Biochemist: The target is the DUF3427 domain-containing protein from Micrococcaceae, and the binder is a 64-residue minibinder.
Target sequence: MVNGVVPFDPTNTTALLVTLEKSEKHFSPATMYKDYAISTDEFAWDSQSATTPESPTGQLFQHHEERGRRIVLFARQHRENALGPEPYMCLGTVKYISHEGSKPMHIRWSLDRPMPASMFQIAKIAS
Starting binder, the first parent sequence: MSEEDEDFLLVYFRLKKTKKGAKLEYSIRMSKNPSEKVKKEEKIVREFLRELFKKFAKEAEKER

Backbone model:
Amino acid sequence: MVNGVVPFDPTNTTALLVTLEKSEKHFSPATMYKDYAISTDEFAWDSQSATTPESPTGQLFQHHEERGRRIVLFARQHRENALGPEPYMCLGTVKYISHEGSKPMHIRWSLDRPMPASMFQIAKIAS
Amino acid sequence: MSEEDEDFLLVYFRLKKTKKGAKLEYSIRMSKNPSEKVKKEEKIVREFLRELFKKFAKEAEKER
């Protein structure tokens, strides 16, 4: 099982794999944090619950750009459908803007390529 | 409004252990006329899948 944060050191890249489905079946009781689009080019994302701003992973997120680390965001609406695991849409490379909190960090990412309007409608917070 | 509003890159992948080691099932689909950014992203995705397979195959080999 691939978790939501996948580092690939030989290519200096980290993949963020996000499932947007907010059903009770797919979120653990430990935390109920939502990953969502703020706009077509900004995305709010929660780190794993153990990650602190001072940890190696937390520091990499904050300083990835100056370290030459690429971070690539992948999103899907559901974990699976009737045909099996649902594919991810690649939202492209992202850049760190800011964070709040610890365990988990609540991070804002800017997208280098605005997401398609259809994905934004799926990923935004419903009001 | 614009037909280019649907510029996209879809990625499916599944890693399986086999008797011989490991297998990667994947597909990559792009919009008909992908932007230069999407073309660059496709290259990154192909590197990602290759590295993911190498790591998984190496782990599967240890278990033999």
């Amino acid at each position: 099982m691939v978790n939501g944060v996948v580092p690939f050191d030989p290519t200096n890249t980290t993949a963020l794999l996000v499932t947007l489905e907010k059903s009770e079946k797919h979120f653990s009781p430990a935390t109920m944090y939502k990953d969502y689009a703020i706009s077509t080019d900004e995305f709010a994302w929660d780190s794993q619950s153990a990650t602190t701003p001072e940890s190696p992973t937390g520091q990499l997120f904050q300083h990835h750009e100056e370290r030459g680390r690429r971070i690539v965001l992948f999103a899907r609406q559901h974990r699976e459908n009737a045909l099996g695991p649902e594919p991810y849409m690649c939202l492209g490379t992202v850049k760190y803007i800011s964070h709040e909190g610890s365990k988990p960090m609540h991070i804002r990412w800017s997208l280098d390529r605005p997401m398609p309007a259809s994905m934004f409608q799926i990923a935004k917070i419903a009001s | 409004m614009s037909e280019e509003d649907e510029d996209f890159l879809l990625v499916y992948f599944r890693l399986k252990k086999t008797k011989k080691g490991a297998k990667l099932e994947y597909s990559i689909r792009m919009s008909k006329n992908p932007s230069e950014k999407v073309k660059k992203e496709e290259k990154i995705v192909r590197e990602f899948l290759r590295e993911l397979f190498k790591k998984f195959a190496k782990e599967a080999e240890k278990e033999r």
Structures and outcomes alike are computed, not measured: every effect discussed here comes from how a structure prediction model scores the interface. The first candidate carries Val11Lys + Val45Ile. In the parent, Val11 on strand 1 pairs backbone to backbone with the target's Tyr88, and Val45 on helix 1 rests against the target's Phe74. What happens?

Structural biologist: Predicted affinity is much lower, so the parent stays. The model no longer places the binder reliably, which leaves no new contacts to interpret. Lysine brings a charge to a strand position that held a small nonpolar side chain, and that may be the problem, but the pair cannot be separated here.

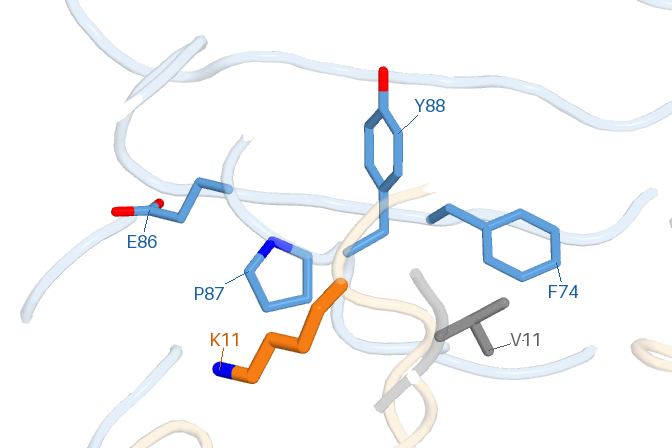
Val11Lys, in orange with the old side chain gray, laid onto the earlier design's pose near the target's Phe74, Glu86, Pro87 and Tyr88 in blue. Throughout, dashed lines are the polar contacts of just the one model drawn; some don't hold up in repeat predictions, and the text doesn't count them.

Biochemist: Next is Val45Ser alone, at the helix position that touches the target's Phe74.

Structural biologist: The calculation disfavors it, and the parent is kept. Ser45 makes only marginal contact with the target's Cys90. Binder Phe48 picks up Phe74 and binder Phe13 reaches Leu17, yet these gains don't make up the difference. A likely reason is that serine is smaller in reach and more polar than valine, a poor match for an aromatic neighbor.

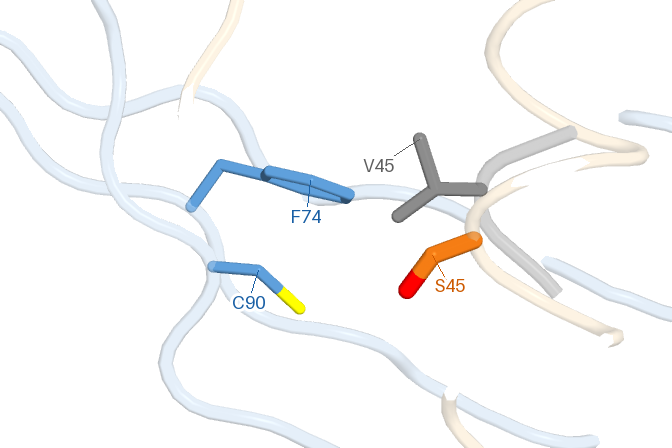
Val45Ser, with the target's Phe74 and Cys90.

Biochemist: The third candidate is Lys40Arg. Lys40 is on helix 1 and has no steady contact with the target.

Structural biologist: Predicted affinity is essentially unchanged, so the parent sequence carries on. Arg40 has no steady target contact either, and the positive charge is preserved. The one difference is that binder Glu47 now also touches the target's Thr11. A neutral result is what one would expect from swapping like for like away from the interface.

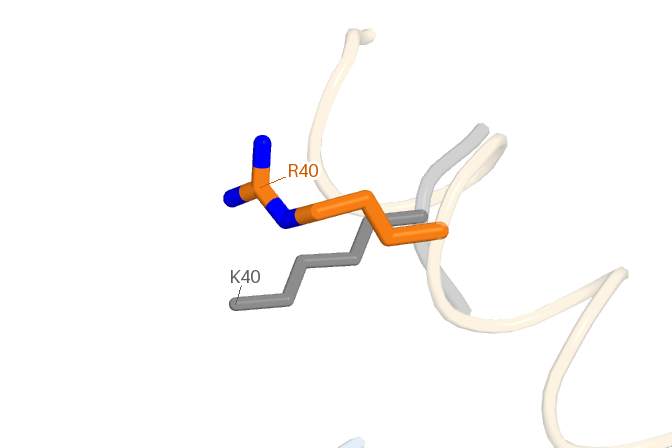
Lys40Arg, with no target residue close enough to be drawn.

Biochemist: Now Phe8Tyr + Glu41Asn. Phe8, in the loop before strand 1, grazes the target's Met89. Glu41, on helix 1, lies against the target's Gly92 and forms a salt bridge with its Arg113.

Structural biologist: This candidate has lower predicted affinity and is dropped. Neither new side chain keeps a steady contact, and the binder shifts: Val11 takes over the backbone pairing with the target's Cys90 from Leu9, while Tyr12 replaces Leu10 against Met89. Asparagine has no charge to offer Arg113, which may contribute, though the tyrosine could matter too.

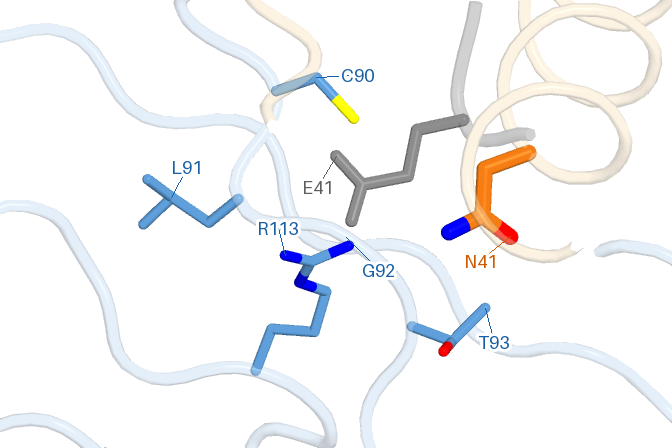
Glu41Asn, with the target's Cys90, Leu91, Gly92, Thr93 and Arg113.

Biochemist: Leu9Phe comes next. Leu9, on strand 1, pairs with the backbone of the target's Cys90 and also covers that residue.

Structural biologist: It is disfavored by the calculation, and the parent remains. The pose moves, Phe9 loses both Cys90 contacts, and it ends up just grazing the target's Arg113. Binder Phe48 gains Phe74. Perhaps the bulkier aromatic ring doesn't fit where leucine did.

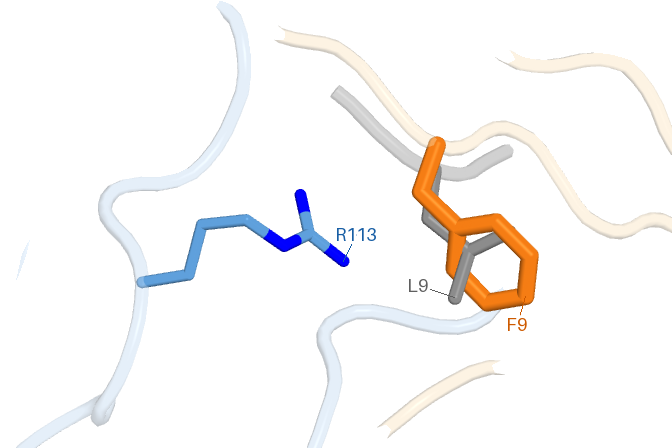
Leu9Phe, with the old binder laid onto the new pose and the target's Arg113 drawn.

Biochemist: What about Val38Asp? Val38 is on helix 1, its side chain against the target's Arg113. Aspartate would put a negative charge beside a positive one.

Structural biologist: Predicted affinity is lower all the same, and the parent is retained. Asp38 does form a salt bridge with Arg113, but the pose shifts, with Val11 again replacing Leu9 at the target's Cys90 and Tyr12 replacing Leu10 at Met89. One inference is that a new charge pair doesn't repay the disturbance to the strand.

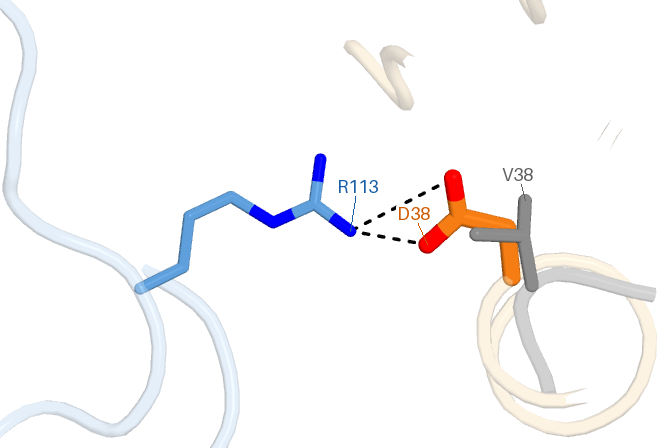
Val38Asp, with the old binder laid onto the new pose and the target's Arg113 drawn.

Biochemist: The next candidate pairs Val11Met + Phe13Ile, both on strand 1. Val11 has its backbone pairing with the target's Tyr88, and Phe13 stacks its side chain against the same residue.

Structural biologist: The calculation sees no real difference, so the parent isn't replaced. Met11 keeps the pairing and adds side-chain contact with the target's Phe74 and Tyr88, whereas Ile13 merely brushes Pro85. Binder Glu6 gains hydrogen bonds to Ser118. Contacts won by the longer methionine may offset those lost with the phenylalanine ring, but the two effects weren't separated.

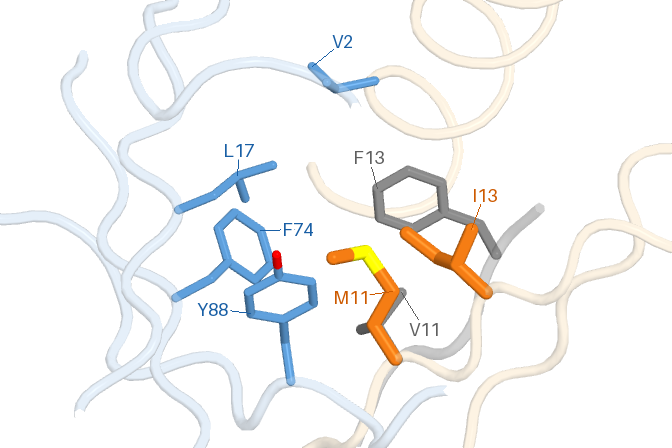
Val11Met and Phe13Ile, with the target's Val2, Leu17, Phe74 and Tyr88.

Biochemist: Leu52Tyr is next. Leu52 is toward the end of helix 1, against the target's Phe8.

Structural biologist: Predicted affinity drops, and the parent stands. Tyr52 leaves Phe8 and contacts the target's Val6 instead. The larger, more polar side chain probably cannot take leucine's place beside Phe8.

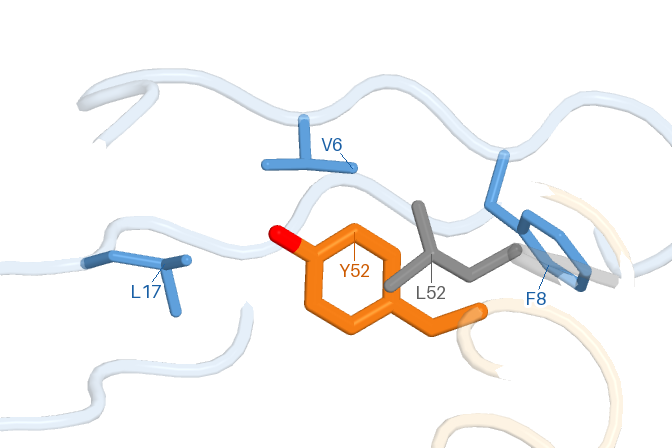
Leu52Tyr, with the target's Val6, Phe8 and Leu17.

Biochemist: Then Glu47Asp + Glu51Leu, again on helix 1. Glu47 forms a salt bridge with the target's Arg70, and Glu51 lies along the target's Phe8.

Structural biologist: The calculation disfavors the pair, which isn't carried forward. Leu51 still touches Phe8, but Asp47 has no steady contact. The pose shifts as well: Val11 takes Leu9's pairing with Cys90, and Asp7 loses its backbone hydrogen bond to the target's Arg113. Aspartate has the same charge as glutamate on a shorter side chain, so it may simply fall short of Arg70.

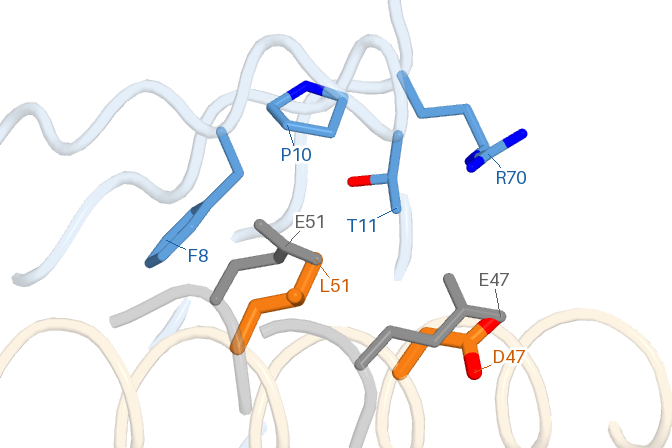
Glu51Leu and Glu47Asp, with the target's Phe8, Pro10, Thr11 and Arg70.

Biochemist: Back to strand 1 with Leu9Asp, where the leucine covers the target's Cys90 and pairs with its backbone.

Structural biologist: Predicted affinity falls sharply, and the parent is unchanged. No dependable pose comes out, so there are no contacts to read. The plausible cause is a charged side chain replacing a nonpolar one against Cys90 and its surroundings.

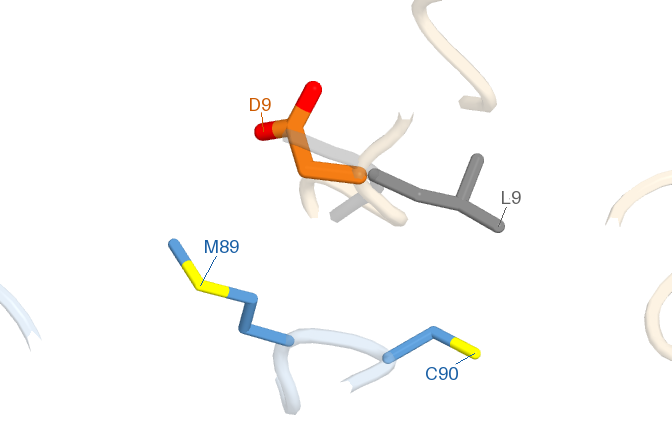
Leu9Asp, with the target's Met89 and Cys90.

Biochemist: The following candidate has Glu47Gln + Leu52Ala. In the parent, Glu47 bridges to the target's Arg70 and Leu52 touches its Phe8.

Structural biologist: It has lower predicted affinity, leaving the parent in place. Gln47 contacts the target's Thr11 rather than Arg70, and Ala52 still reaches Phe8. The pose shifts, bringing binder Phe56 onto Val6. Losing the charge opposite Arg70 and trimming the leucine could each do harm, and this candidate can't apportion the blame.

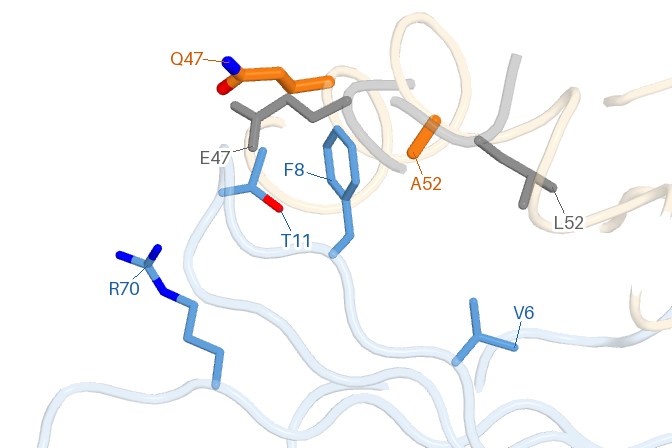
Leu52Ala and Glu47Gln, with the target's Val6, Phe8, Thr11 and Arg70.

Biochemist: Asp7Ala concerns the loop ahead of strand 1. There, the backbone of Asp7 hydrogen-bonds to the target's Arg113.

Structural biologist: The calculation disfavors it strongly, so Asp7 stays. Ala7 has no steady target contact, and Val38 also loses its contact with Arg113. Alanine still has a backbone, so the lost bond isn't explained by missing atoms; removing a negative charge near Arg113 is a reasonable suspect.

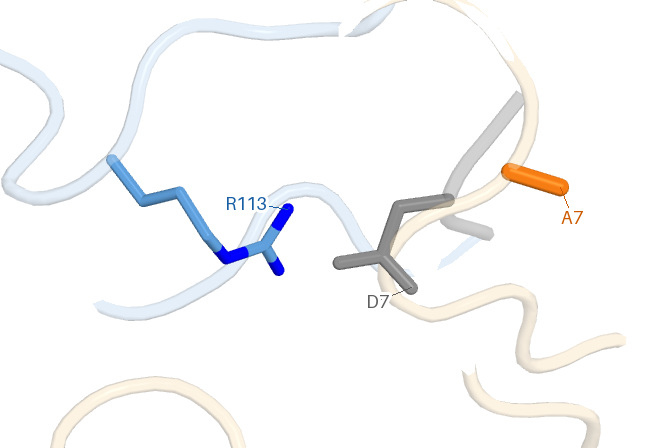
Asp7Ala, with the target's Arg113.

Biochemist: Tyr12Arg + Lys40Arg now. Tyr12, on strand 1, only grazes the target's Pro85 and Pro87, and Lys40 has no steady contact.

Structural biologist: Predicted affinity is higher, and this candidate becomes the parent sequence. The side chain of Arg12 hydrogen-bonds to the backbone of the target's Pro85 and lies against Pro87, while Glu6 gains a hydrogen bond to Ser118. Arg40 still touches nothing steadily. Since Lys40Arg alone made no difference earlier, Tyr12Arg is the likelier source of the gain, perhaps because its long polar side chain can reach that backbone.

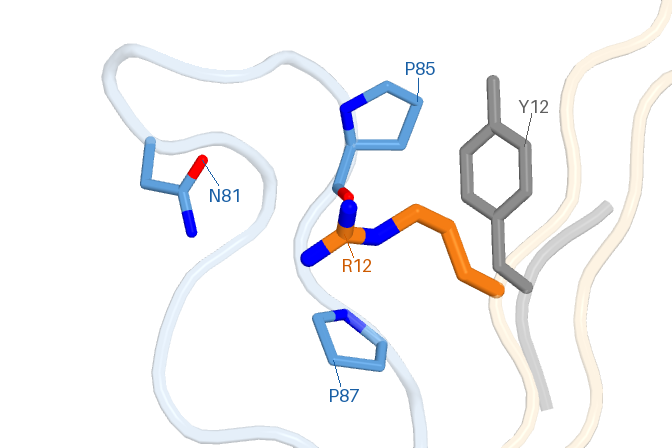
Tyr12Arg, with the target's Asn81, Pro85 and Pro87.

Biochemist: On this new parent, try Leu9Trp + Glu41Arg. Leu9 keeps its Cys90 contacts, and Glu41 now touches the target's Cys90 and Gly92 besides its salt bridge with Arg113.

Structural biologist: Predicted affinity is far lower, so both residues revert. Trp9 still touches Cys90 but loses the backbone pairing, which passes to Val11 as the pose shifts. Glu6 loses its contacts with the target's Pro116 and Ser118. Arg41 places positive charge close to Arg113, where repulsion is expected, though the bulky tryptophan may share responsibility.

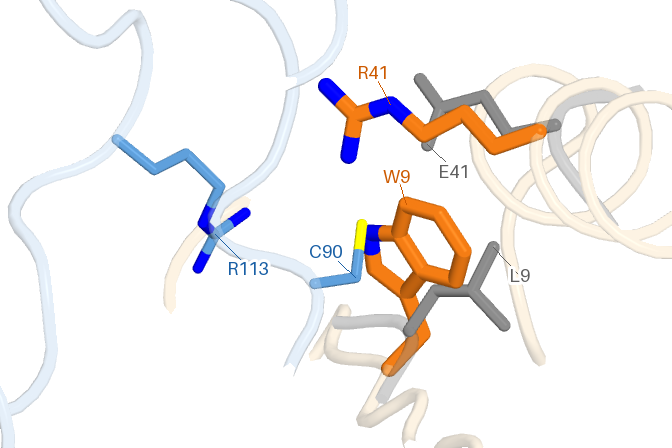
Glu41Arg and Leu9Trp, with the old binder laid onto the new pose and the target's Cys90 and Arg113 drawn.

Biochemist: Leu15Tyr + Glu41Ser comes next. Leu15, on strand 1, barely meets the target's Met1; Glu41 has the contacts just described.

Structural biologist: This one is also heavily disfavored, and the parent holds. Tyr15 has no steady contact, and Ser41 only skims Cys90, Gly92 and Arg113. Serine is short and uncharged, so the lost salt bridge is a sensible explanation, with the caveat that Leu15 changed too.

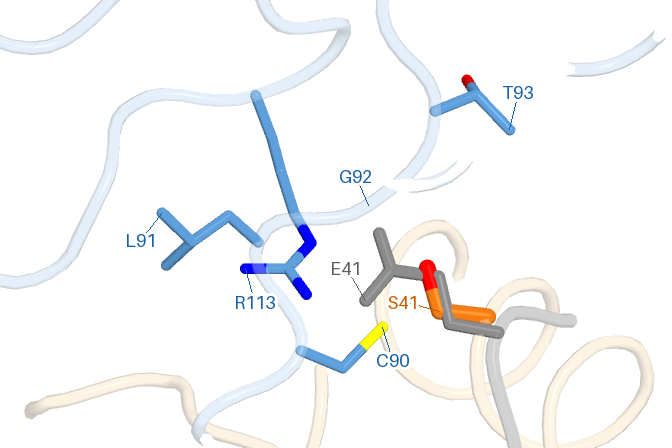
Glu41Ser, with the target's Cys90, Leu91, Gly92, Thr93 and Arg113.

Biochemist: And Glu41Lys + Glu47Asp? That alters both helix glutamates that form salt bridges, one with the target's Arg113 and the other with its Arg70.

Structural biologist: The predicted loss is large, and neither replacement is kept. Lys41 sits near Arg113 with the same charge, and Asp47 scarcely touches the target's Phe8. The pose shifts, Val11 takes the Cys90 pairing from Leu9, and Glu6 loses Pro116 and Ser118. Both salt bridges are gone, which probably accounts for much of it.

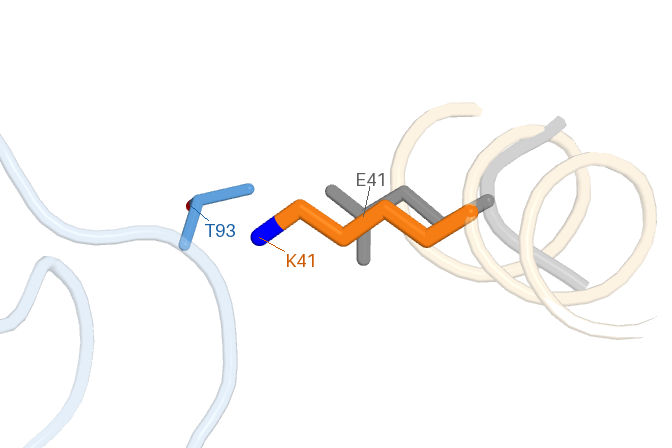
Glu41Lys, with the old binder laid onto the new pose and the target's Thr93 drawn.

Biochemist: Lys37Glu reverses a charge on helix 1. The side chain of Lys37 hydrogen-bonds to the backbone of the target's Asp112 and lies against Arg113.

Structural biologist: It is favored by the calculation and becomes the parent. Glu37 itself does less, just grazing Arg113. Elsewhere, Val11 and Phe48 gain the target's Phe74, and Lys55 gains Val6. The contacts at position 37 don't explain the improvement; one possibility is that a negative charge is simply better company for Arg113 than a positive one.

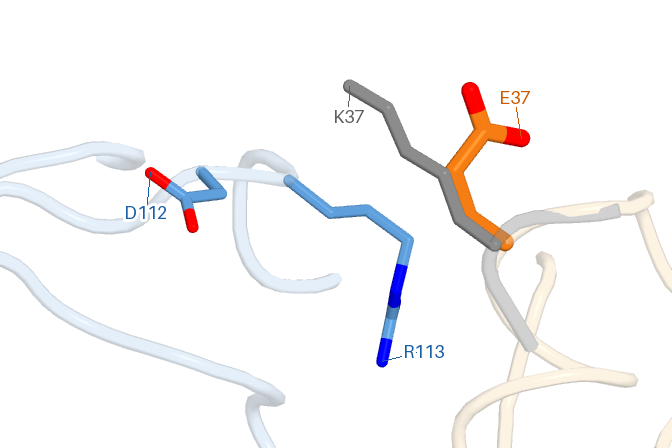
Lys37Glu, with the target's Asp112 and Arg113.

Biochemist: Now Phe8Ile + Phe48Ile. Phe8 barely meets the target's Met89, while Phe48, on helix 1, covers the target's Phe8, Ala15, Leu17 and Phe74.

Structural biologist: Predicted affinity is higher, and the parent sequence takes both replacements. Ile8 now sits firmly against Met89. Ile48 keeps the target's Phe8 and Phe74, gives up Ala15 and Leu17, and gains Thr13 and Val72. Compact nonpolar side chains may suit both places better, but the candidate doesn't show which one matters more.

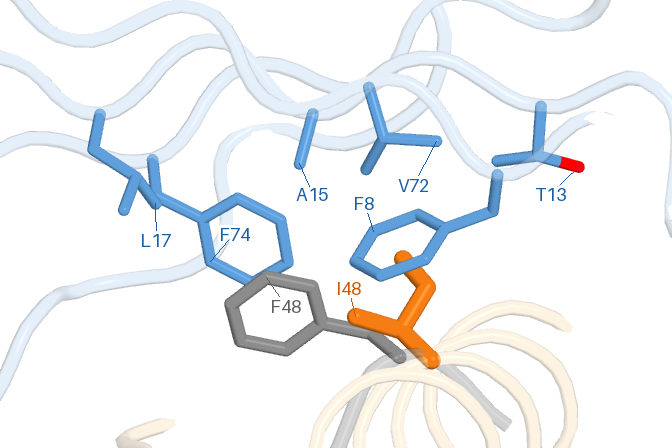
Phe48Ile, with the target's Phe8, Thr13, Ala15, Leu17, Val72 and Phe74.

Biochemist: Which design is the overall best, then?

Structural biologist: This last parent, with Phe8Ile, Tyr12Arg, Lys37Glu, Lys40Arg and Phe48Ile. Its predicted affinity is far higher than the starting design's, though whether it binds in reality is unknown.
Final binder: MSEEDEDILLVRFRLKKTKKGAKLEYSIRMSKNPSEEVKREEKIVREILRELFKKFAKEAEKER

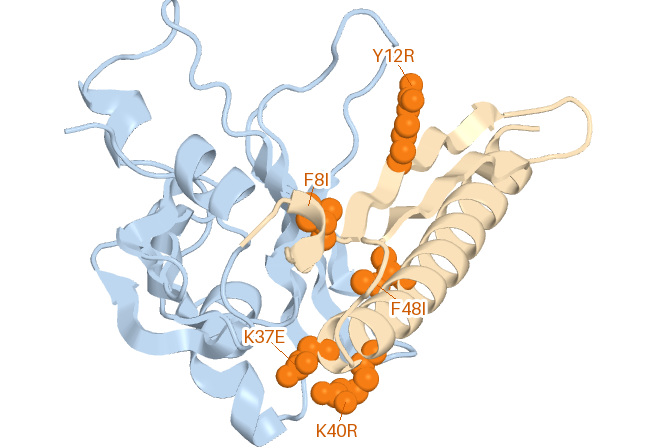
The whole final complex, target pale blue and binder pale orange, with the side chains that differ from the start as orange spheres.

Biochemist: What does this target want from a binder?

Structural biologist: The predictions favor a strand that pairs with the target's Tyr88 and Cys90, beside a helix that is nonpolar in the middle and negative at chosen points. On the strand, keep leucine at position 9: phenylalanine and aspartate each lower predicted affinity, and tryptophan fails in company. Position 11 tolerates methionine alongside Phe13Ile, while lysine appears only in a failed pair. Arginine at 12 looks useful for reaching the backbone of Pro85.

On the helix, valine at 45 and leucine at 52 suit the nonpolar surface around the target's Phe74 and Phe8; serine at 45 and tyrosine at 52 do not. Isoleucine at 48 is favored together with isoleucine at 8.

Charge needs placing with care. Asp7 matters on its own evidence, and glutamate at 37 beats lysine near Arg113. Glutamates at 41 and 47 face Arg113 and Arg70, and every candidate that replaces either does worse, though always with a second change. More negative charge isn't automatically better: aspartate at 38 gains a salt bridge and still loses. The predictions advise against positive charge at 41, polar or charged side chains in the nonpolar contacts, and any replacement that shifts the strand's pairing.